The target was a DRBM domain-containing protein from Weeksellaceae.

Target sequence, possibly one domain of the protein: MVADIEQLKQTIQAKGFRVEHYESPMQFNIIVQTKTGDHCFGEIFTGCNVNERIIIKNRACEKLKELIKQN

Starting binder, a nanobody (VHH) numbered sequentially rather than by an antibody scheme: QVQLQESGGGLVQAGGSLRLSCAGSGRTFSLYNIAWFRQAPGKEREFVSSISSSGRATVYRDSVKGRFTIARDNAANAVYLQMNSLKPEDTAVYYCAAWRPADTRIYWGQGTQVTVSS

All structures and binding outcomes here were predicted by computer, and none was measured.

The first mutant was S50H+D103N, with the starting binder as the template. Ser50 in CDR2 grazed target Gln27 and Ile44, and Asp103 in CDR3 grazed target Cys40. Introduced into the binder, the pair lowered the predicted affinity. No reliable pose emerged, so the contacts offered no explanation, and the template was kept.

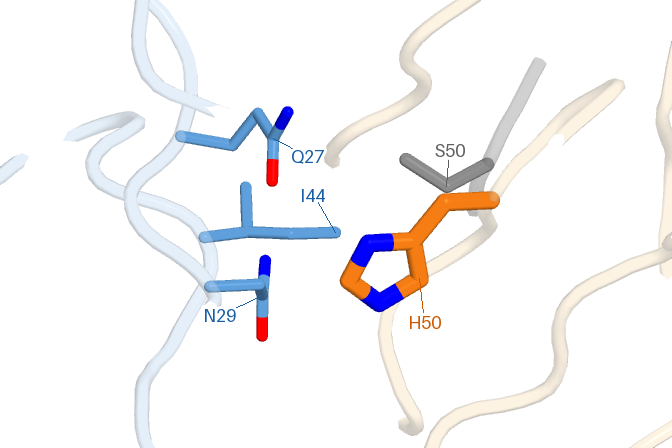
S50H beside target Gln27, Asn29 and Ile44, with the old side chain gray, the new one orange and target residues blue. In every panel, a dashed line is a polar contact in that particular model; the text counts only contacts that most of the models share.

N33L+I106R changed two well-connected binder residues. Asn33 in CDR1 hydrogen-bonded to target Glu43 and lay against Ile44. Ile106 in CDR3 sat on target Ile31, Asp38, His39 and Cys40, with a backbone-to-backbone hydrogen bond to Asp38. The computed call: worse. The binder could not be placed with confidence. Leucine cannot make asparagine's side-chain hydrogen bonds, and arginine would bring charge to a partly nonpolar patch, so either could have been responsible.

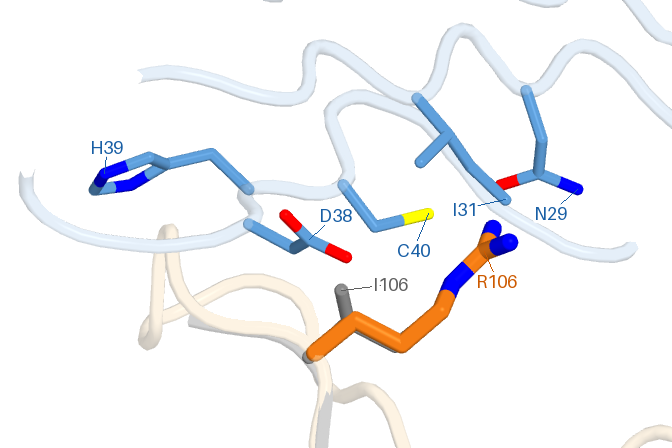
I106R overlaid on the template pose, near target Ile31, Asp38, His39 and Cys40.

S52T added a methyl group to CDR2 Ser52, which only brushed target Ile44. The mutant was predicted to be a poorer binder than the template. Its pose was uncertain, and so slight an original contact did not explain the loss.

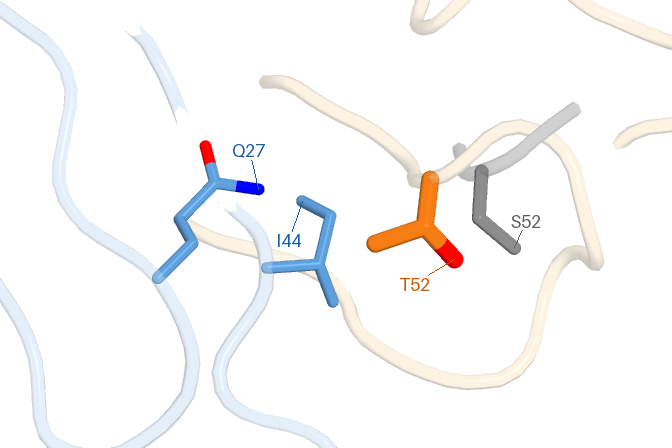
S52T beside target Gln27 and Ile44.

S50E+I51L altered neighbors in CDR2. Both lay at the edge of target Ile44, and binder Ser50 also just reached target Gln27. Together, the mutations compromised the modelled affinity. There was no dependable pose to inspect, though a glutamate near target Glu43 may have been repelled by the like charge.

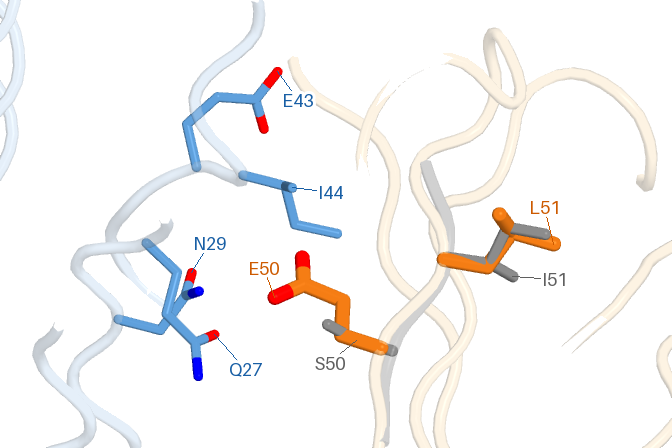
S50E+I51L overlaid on the template pose, near target Gln27, Asn29, Glu43 and Ile44.

V59N+D103G replaced CDR2 Val59, which rested on target Met26 and Gln27, and CDR3 Asp103, with its faint contact to target Cys40. The predicted call: worse. The complex had no well-defined arrangement. A polar amide may have suited the target's methionine less than valine did, or glycine may have loosened CDR3.

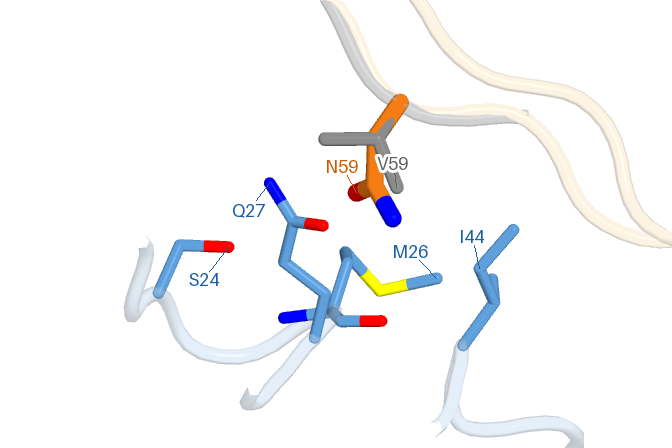
V59N overlaid on the template pose, near target Met26 and Gln27.

I106F changed only the CDR3 isoleucine that covered target Ile31 and the strand from Asp38 to Cys40. By prediction, this was a weaker binder than the template. No trustworthy pose was found. Since phenylalanine is also hydrophobic, shape was the likely problem, with a rigid ring fitting less well than an aliphatic chain.

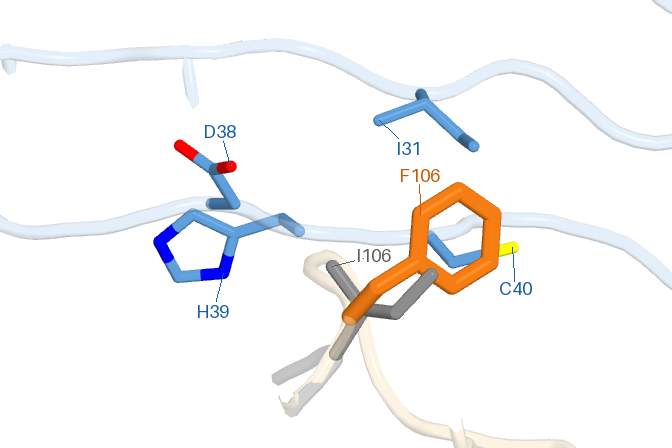
I106F overlaid on the template pose, near target Ile31, Asp38, His39 and Cys40.

S52M+V59A lengthened one CDR2 side chain and shortened another. Ser52 had skimmed target Ile44, while Val59 had leaned on target Met26 and Gln27. In the binder, the pair reduced the computed affinity. The binding mode was unresolved. Alanine probably gave up some of valine's packing, although the methionine's effect could not be separated from that.

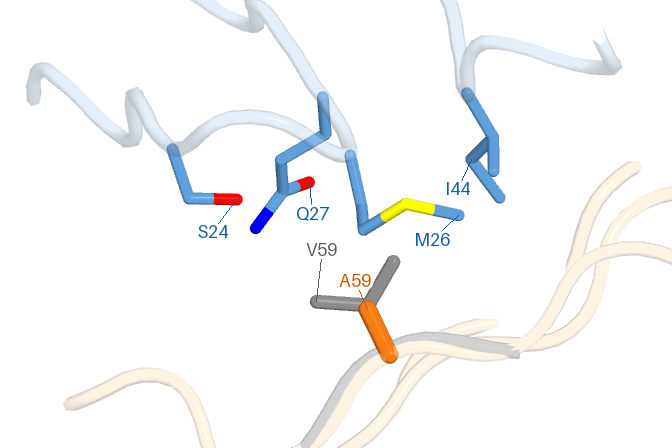
V59A overlaid on the template pose, near target Met26 and Gln27.

S52N+I106Y put an amide at the CDR2 position bordering target Ile44, and a phenol in place of the CDR3 isoleucine on target Ile31 and Asp38 to Cys40. The modelled call: worse. Again no pose was convincing. The result echoed I106F and suggested that a ring was unwelcome at binder position 106, though S52N may have contributed.

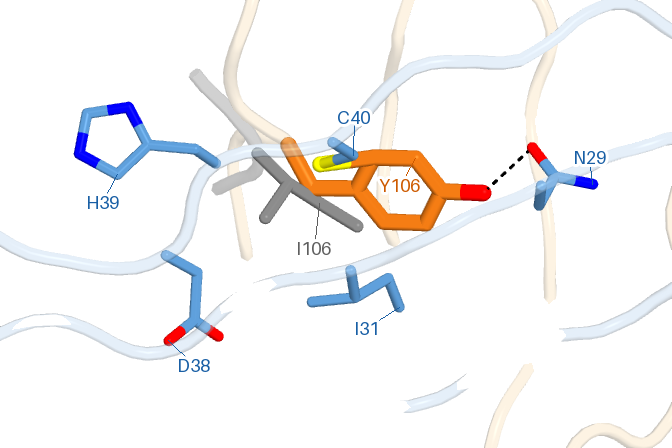
I106Y beside target Ile31, Asp38, His39 and Cys40.

S52H+A102P replaced CDR2 Ser52, with its marginal contact to target Ile44, and CDR3 Ala102, which had no consistent partner. The mutant was predicted to be a far better binder than the template and took its place. His52 packed against target Ile44 and Thr46, and the Pro102 backbone hydrogen-bonded to target Lys63. Framework Trp108 also gained contact with target Ile31. The imidazole plausibly spanned a gap that serine left open, while proline may have stiffened CDR3 in a suitable shape. Neither mutation was tried alone, so the credit could not be divided.

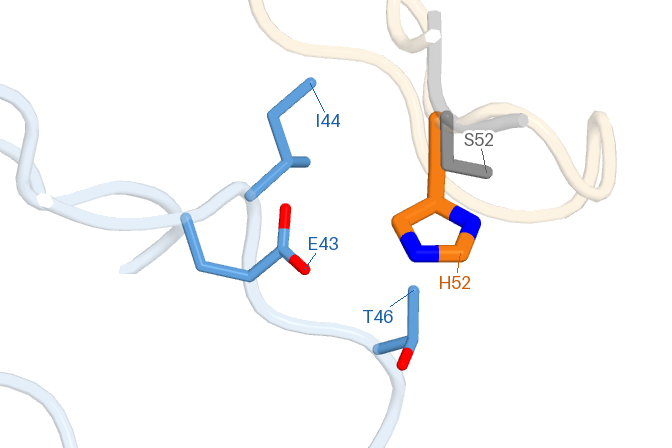
S52H beside target Glu43, Ile44 and Thr46.

A57S+I106M was made on this new template, where CDR2 Ala57 lay against target Thr46 and CDR3 Ile106 covered target Asp38, His39 and Cys40. The computed call: better, and both mutations were carried forward. Ser57 stayed on target Thr46 and added a hydrogen bond to the backbone of Phe45. Met106 kept the strand contacts, including the backbone bond to target Asp38, and also reached Ile31. Elsewhere, binder Arg45 gained a salt bridge to target Asp38, and binder Thor104 settled against target Cys40. Binder Pro101 and Trp108 lost their packing on target Glu43 and Ile31, respectively. The small hydroxyl, the flexible nonpolar chain or both could have supplied the gain.

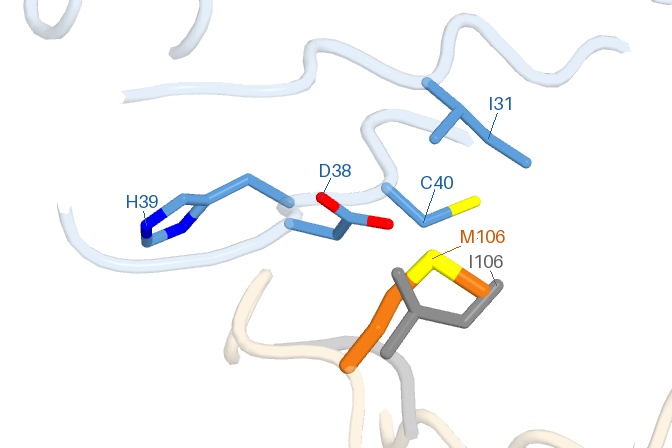
I106M beside target Ile31, Asp38, His39 and Cys40.

W99K+T104S fell within CDR3. Trp99 lay across target Cys40 and Ile44. Thr104 hydrogen-bonded to target His39, packed along His39, Cys40 and Phe41, and paired backbones with Cys40. Introduced together, the mutations severely compromised the predicted affinity. No credible pose remained. Lysine would replace a broad aromatic surface with a thin charged chain, and serine lacks threonine's methyl group, so both may have cost packing.

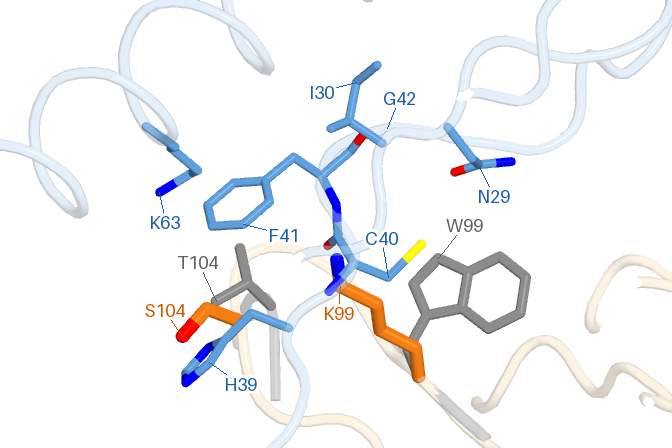
W99K+T104S overlaid on the template pose, near target Asn29, His39, Cys40 and Phe41.

W99H+M106W shrank the CDR3 ring on target Cys40 and Ile44 and enlarged the CDR3 side chain on target Ile31 and Asp38 to Cys40. The predicted call: much worse. The binder's placement became unreliable. Histidine may have covered too little surface, and tryptophan at binder position 106 fitted the pattern of the other rings tried there.

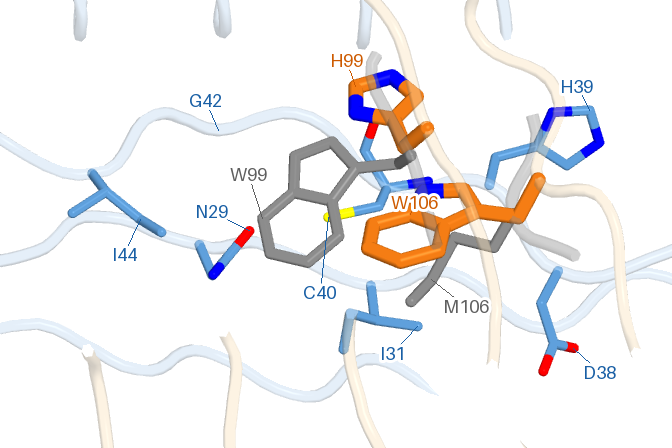
W99H+M106W beside target Ile31, Asp38, His39, Cys40 and Ile44.

P101G+R105H changed two lightly engaged CDR3 residues. Pro101 skirted target Gly42 and Glu43, and Arg105 brushed target Thr36, Asp38 and His39. The mutant was expected to bind far more poorly than the template. It had no settled pose, and those faint contacts did not account for so large a drop. Greater loop flexibility on exchanging proline for glycine was one possibility.

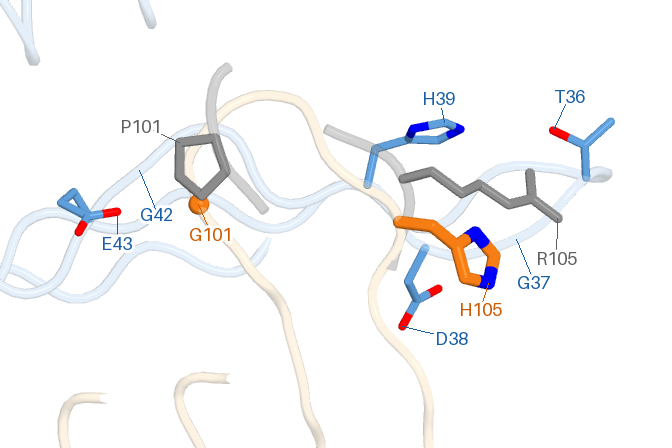
P101G+R105H beside target Thr36, Asp38, His39, Gly42 and Glu43.

P101T+M106N replaced the same proline, close to target Gly42 and Glu43, along with the methionine lying on target Ile31 and Asp38 to Cys40. In the binder, the pair sharply lowered the modelled affinity. New contacts could not be assigned. Asparagine was probably too short and polar to stand in for methionine, and losing proline may again have relaxed the loop.

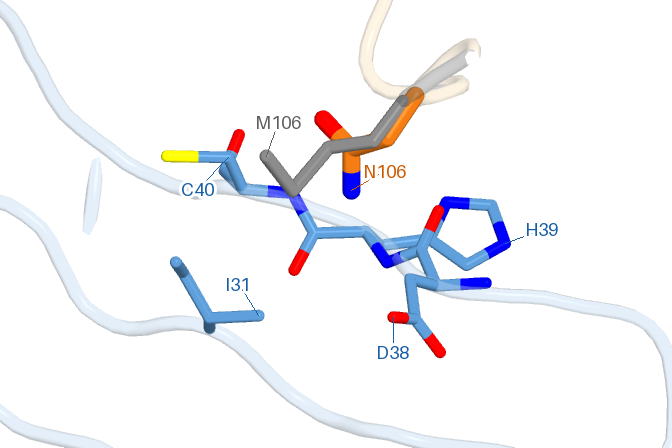
M106N overlaid on the template pose, near target Ile31, Asp38, His39 and Cys40.

N33I+S50W changed CDR1 Asn33 and CDR2 Ser50. In this template both packed against target Ile44, and the asparagine also hydrogen-bonded to target Glu43. The computed call: far worse. Ile33 scarcely reached target Glu43, while Trp50 spread over target Gln27, Asn29, Glu43 and Ile44, and binder Val59 gained contact with that isoleucine. However, binder His52 came off target Ile44 and Thr46, and binder Ser57 lost its bond to target Phe45. The bulky indole may have won its contacts by displacing the rest of CDR2, with the missing bond to target Glu43 a possible further cost.

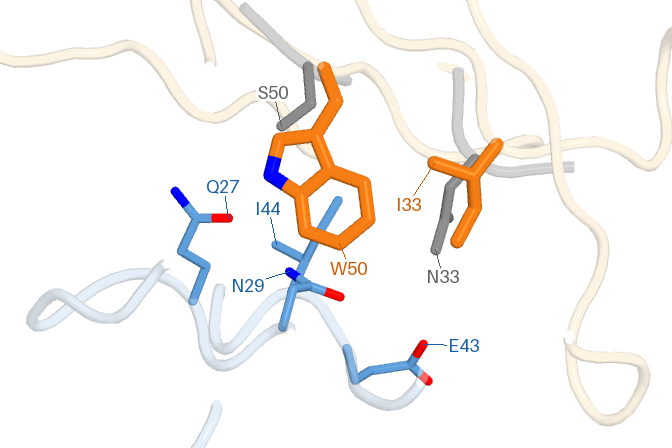
N33I+S50W beside target Gln27, Asn29, Glu43 and Ile44.

R105Y replaced only the CDR3 arginine that hovered by target Thr36, Asp38 and His39. The mutant was predicted to be a better binder and became the template. Tyr105 packed against target His39, with no contact changes elsewhere. Its flat ring probably offered the imidazole a steadier surface than the mobile arginine had.

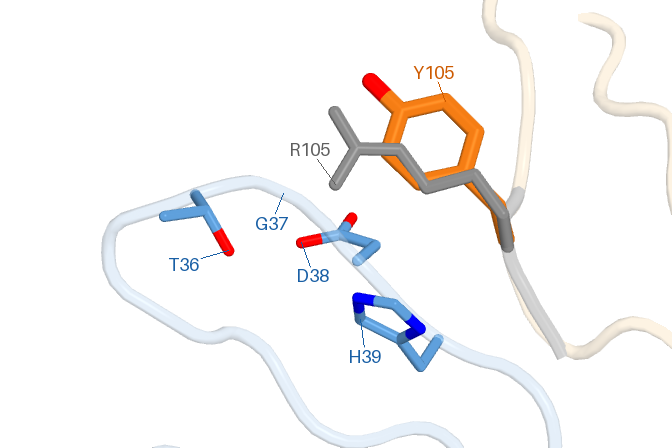
R105Y beside target Thr36, Gly37, Asp38 and His39.

Y105S exchanged that ring, resting on target His39, for a small polar side chain. Introduced into the binder, it greatly weakened the predicted affinity. Ser105 made only glancing contact with target Asp38 and His39, and binder Thr104 and Met106 both stopped packing on that histidine. Binder Arg45 also came near the like-charged target Arg18, while binder Pro101 regained contact with target Glu43. The tyrosine therefore seemed to help seat its neighbors as well as make its own contact.

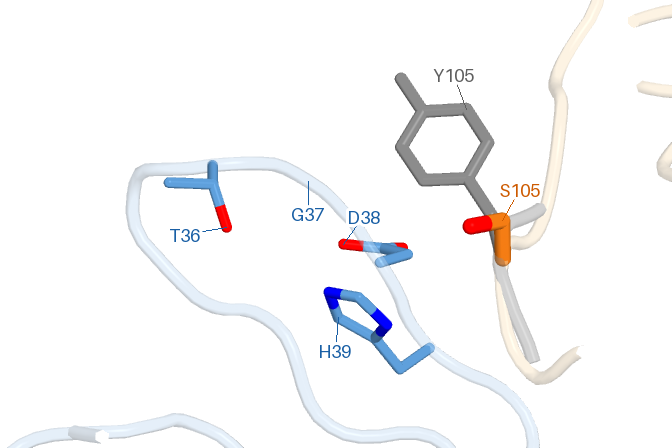
Y105S beside target Thr36, Gly37, Asp38 and His39.

S54Q+T104K changed CDR2 Ser54, on the fringe of target Thr46, and CDR3 Thr104, which hydrogen-bonded to target His39 and Cys40 and packed on both and on Phe41. The modelled call: much worse. No firm pose was obtained. A long, charged lysine in threonine's close-fitting site seemed the likelier cause, although the mutations were not separated.

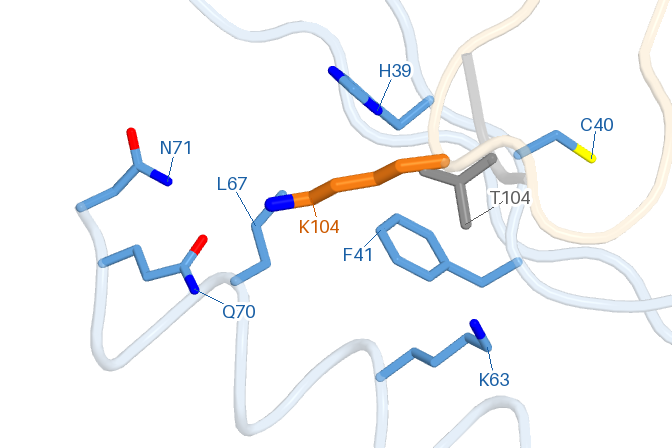
T104K overlaid on the template pose, near target His39, Cys40, Phe41 and Lys63.

The best design overall carried S52H+A57S+A102P+R105Y+I106M. It was predicted to bind far better than the starting nanobody, and its interface was modelled with confidence.

Final sequence: QVQLQESGGGLVQAGGSLRLSCAGSGRTFSLYNIAWFRQAPGKEREFVSSIHSSGRSTVYRDSVKGRFTIARDNAANAVYLQMNSLKPEDTAVYYCAAWRPPDTYMYWGQGTQVTVSS

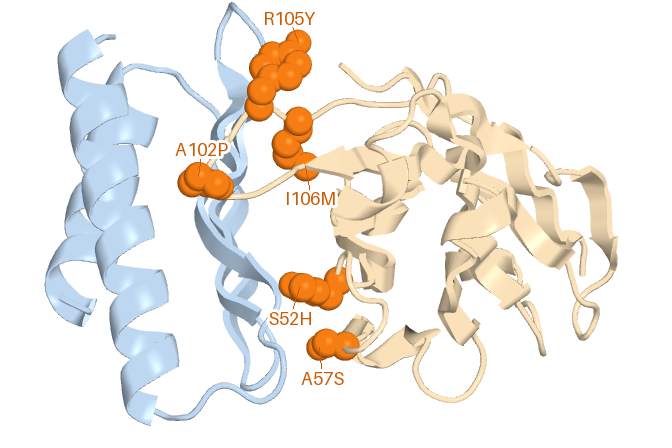
The whole final complex, with the target pale blue, the binder pale orange and the side chains that differ from the start as orange spheres.

Taken together, the predictions favored a binder whose CDR3 ran along the target strand from Asp38 to Phe41, with binder positions 104 and 106 making backbone hydrogen bonds to target Cys40 and Asp38. The preferred side chains were a compact threonine at 104, an aromatic tyrosine at 105 against target His39, and a nonpolar, nonaromatic chain such as methionine at 106, reaching target Ile31. Tyr105 was the only gain traced to a single mutation. The best design also kept the broad ring of Trp99 over target Cys40 and Ile44 and had prolines at 101 and 102, the latter bonding through its backbone to target Lys63.

Around target Ile44, the predictions favored a small serine at binder position 50, histidine at 52 and hydrogen-bonding side chains at 33 and 57, serving target Glu43 and the Phe45 backbone. Binder Val59 supplied nonpolar packing on target Met26 and Gln27. The framework contributed too, though it was never mutated: its Phe37 and Phe47 lay on target Tyr22, its Trp108 bonded to target Asp38, and its Glu44 and Arg45 formed salt bridges, the first with target Arg18 and the second with target Glu20 and Asp38.

Single mutants argued against phenylalanine at binder position 106, serine at 105 and threonine at 52. Less certainly, because the mutations came in pairs, the predictions disfavored other rings or polar residues at 106, larger side chains at 50, aliphatic ones at 33, and the replacements tried for binder Val59, Trp99, Pro101 and Thr104.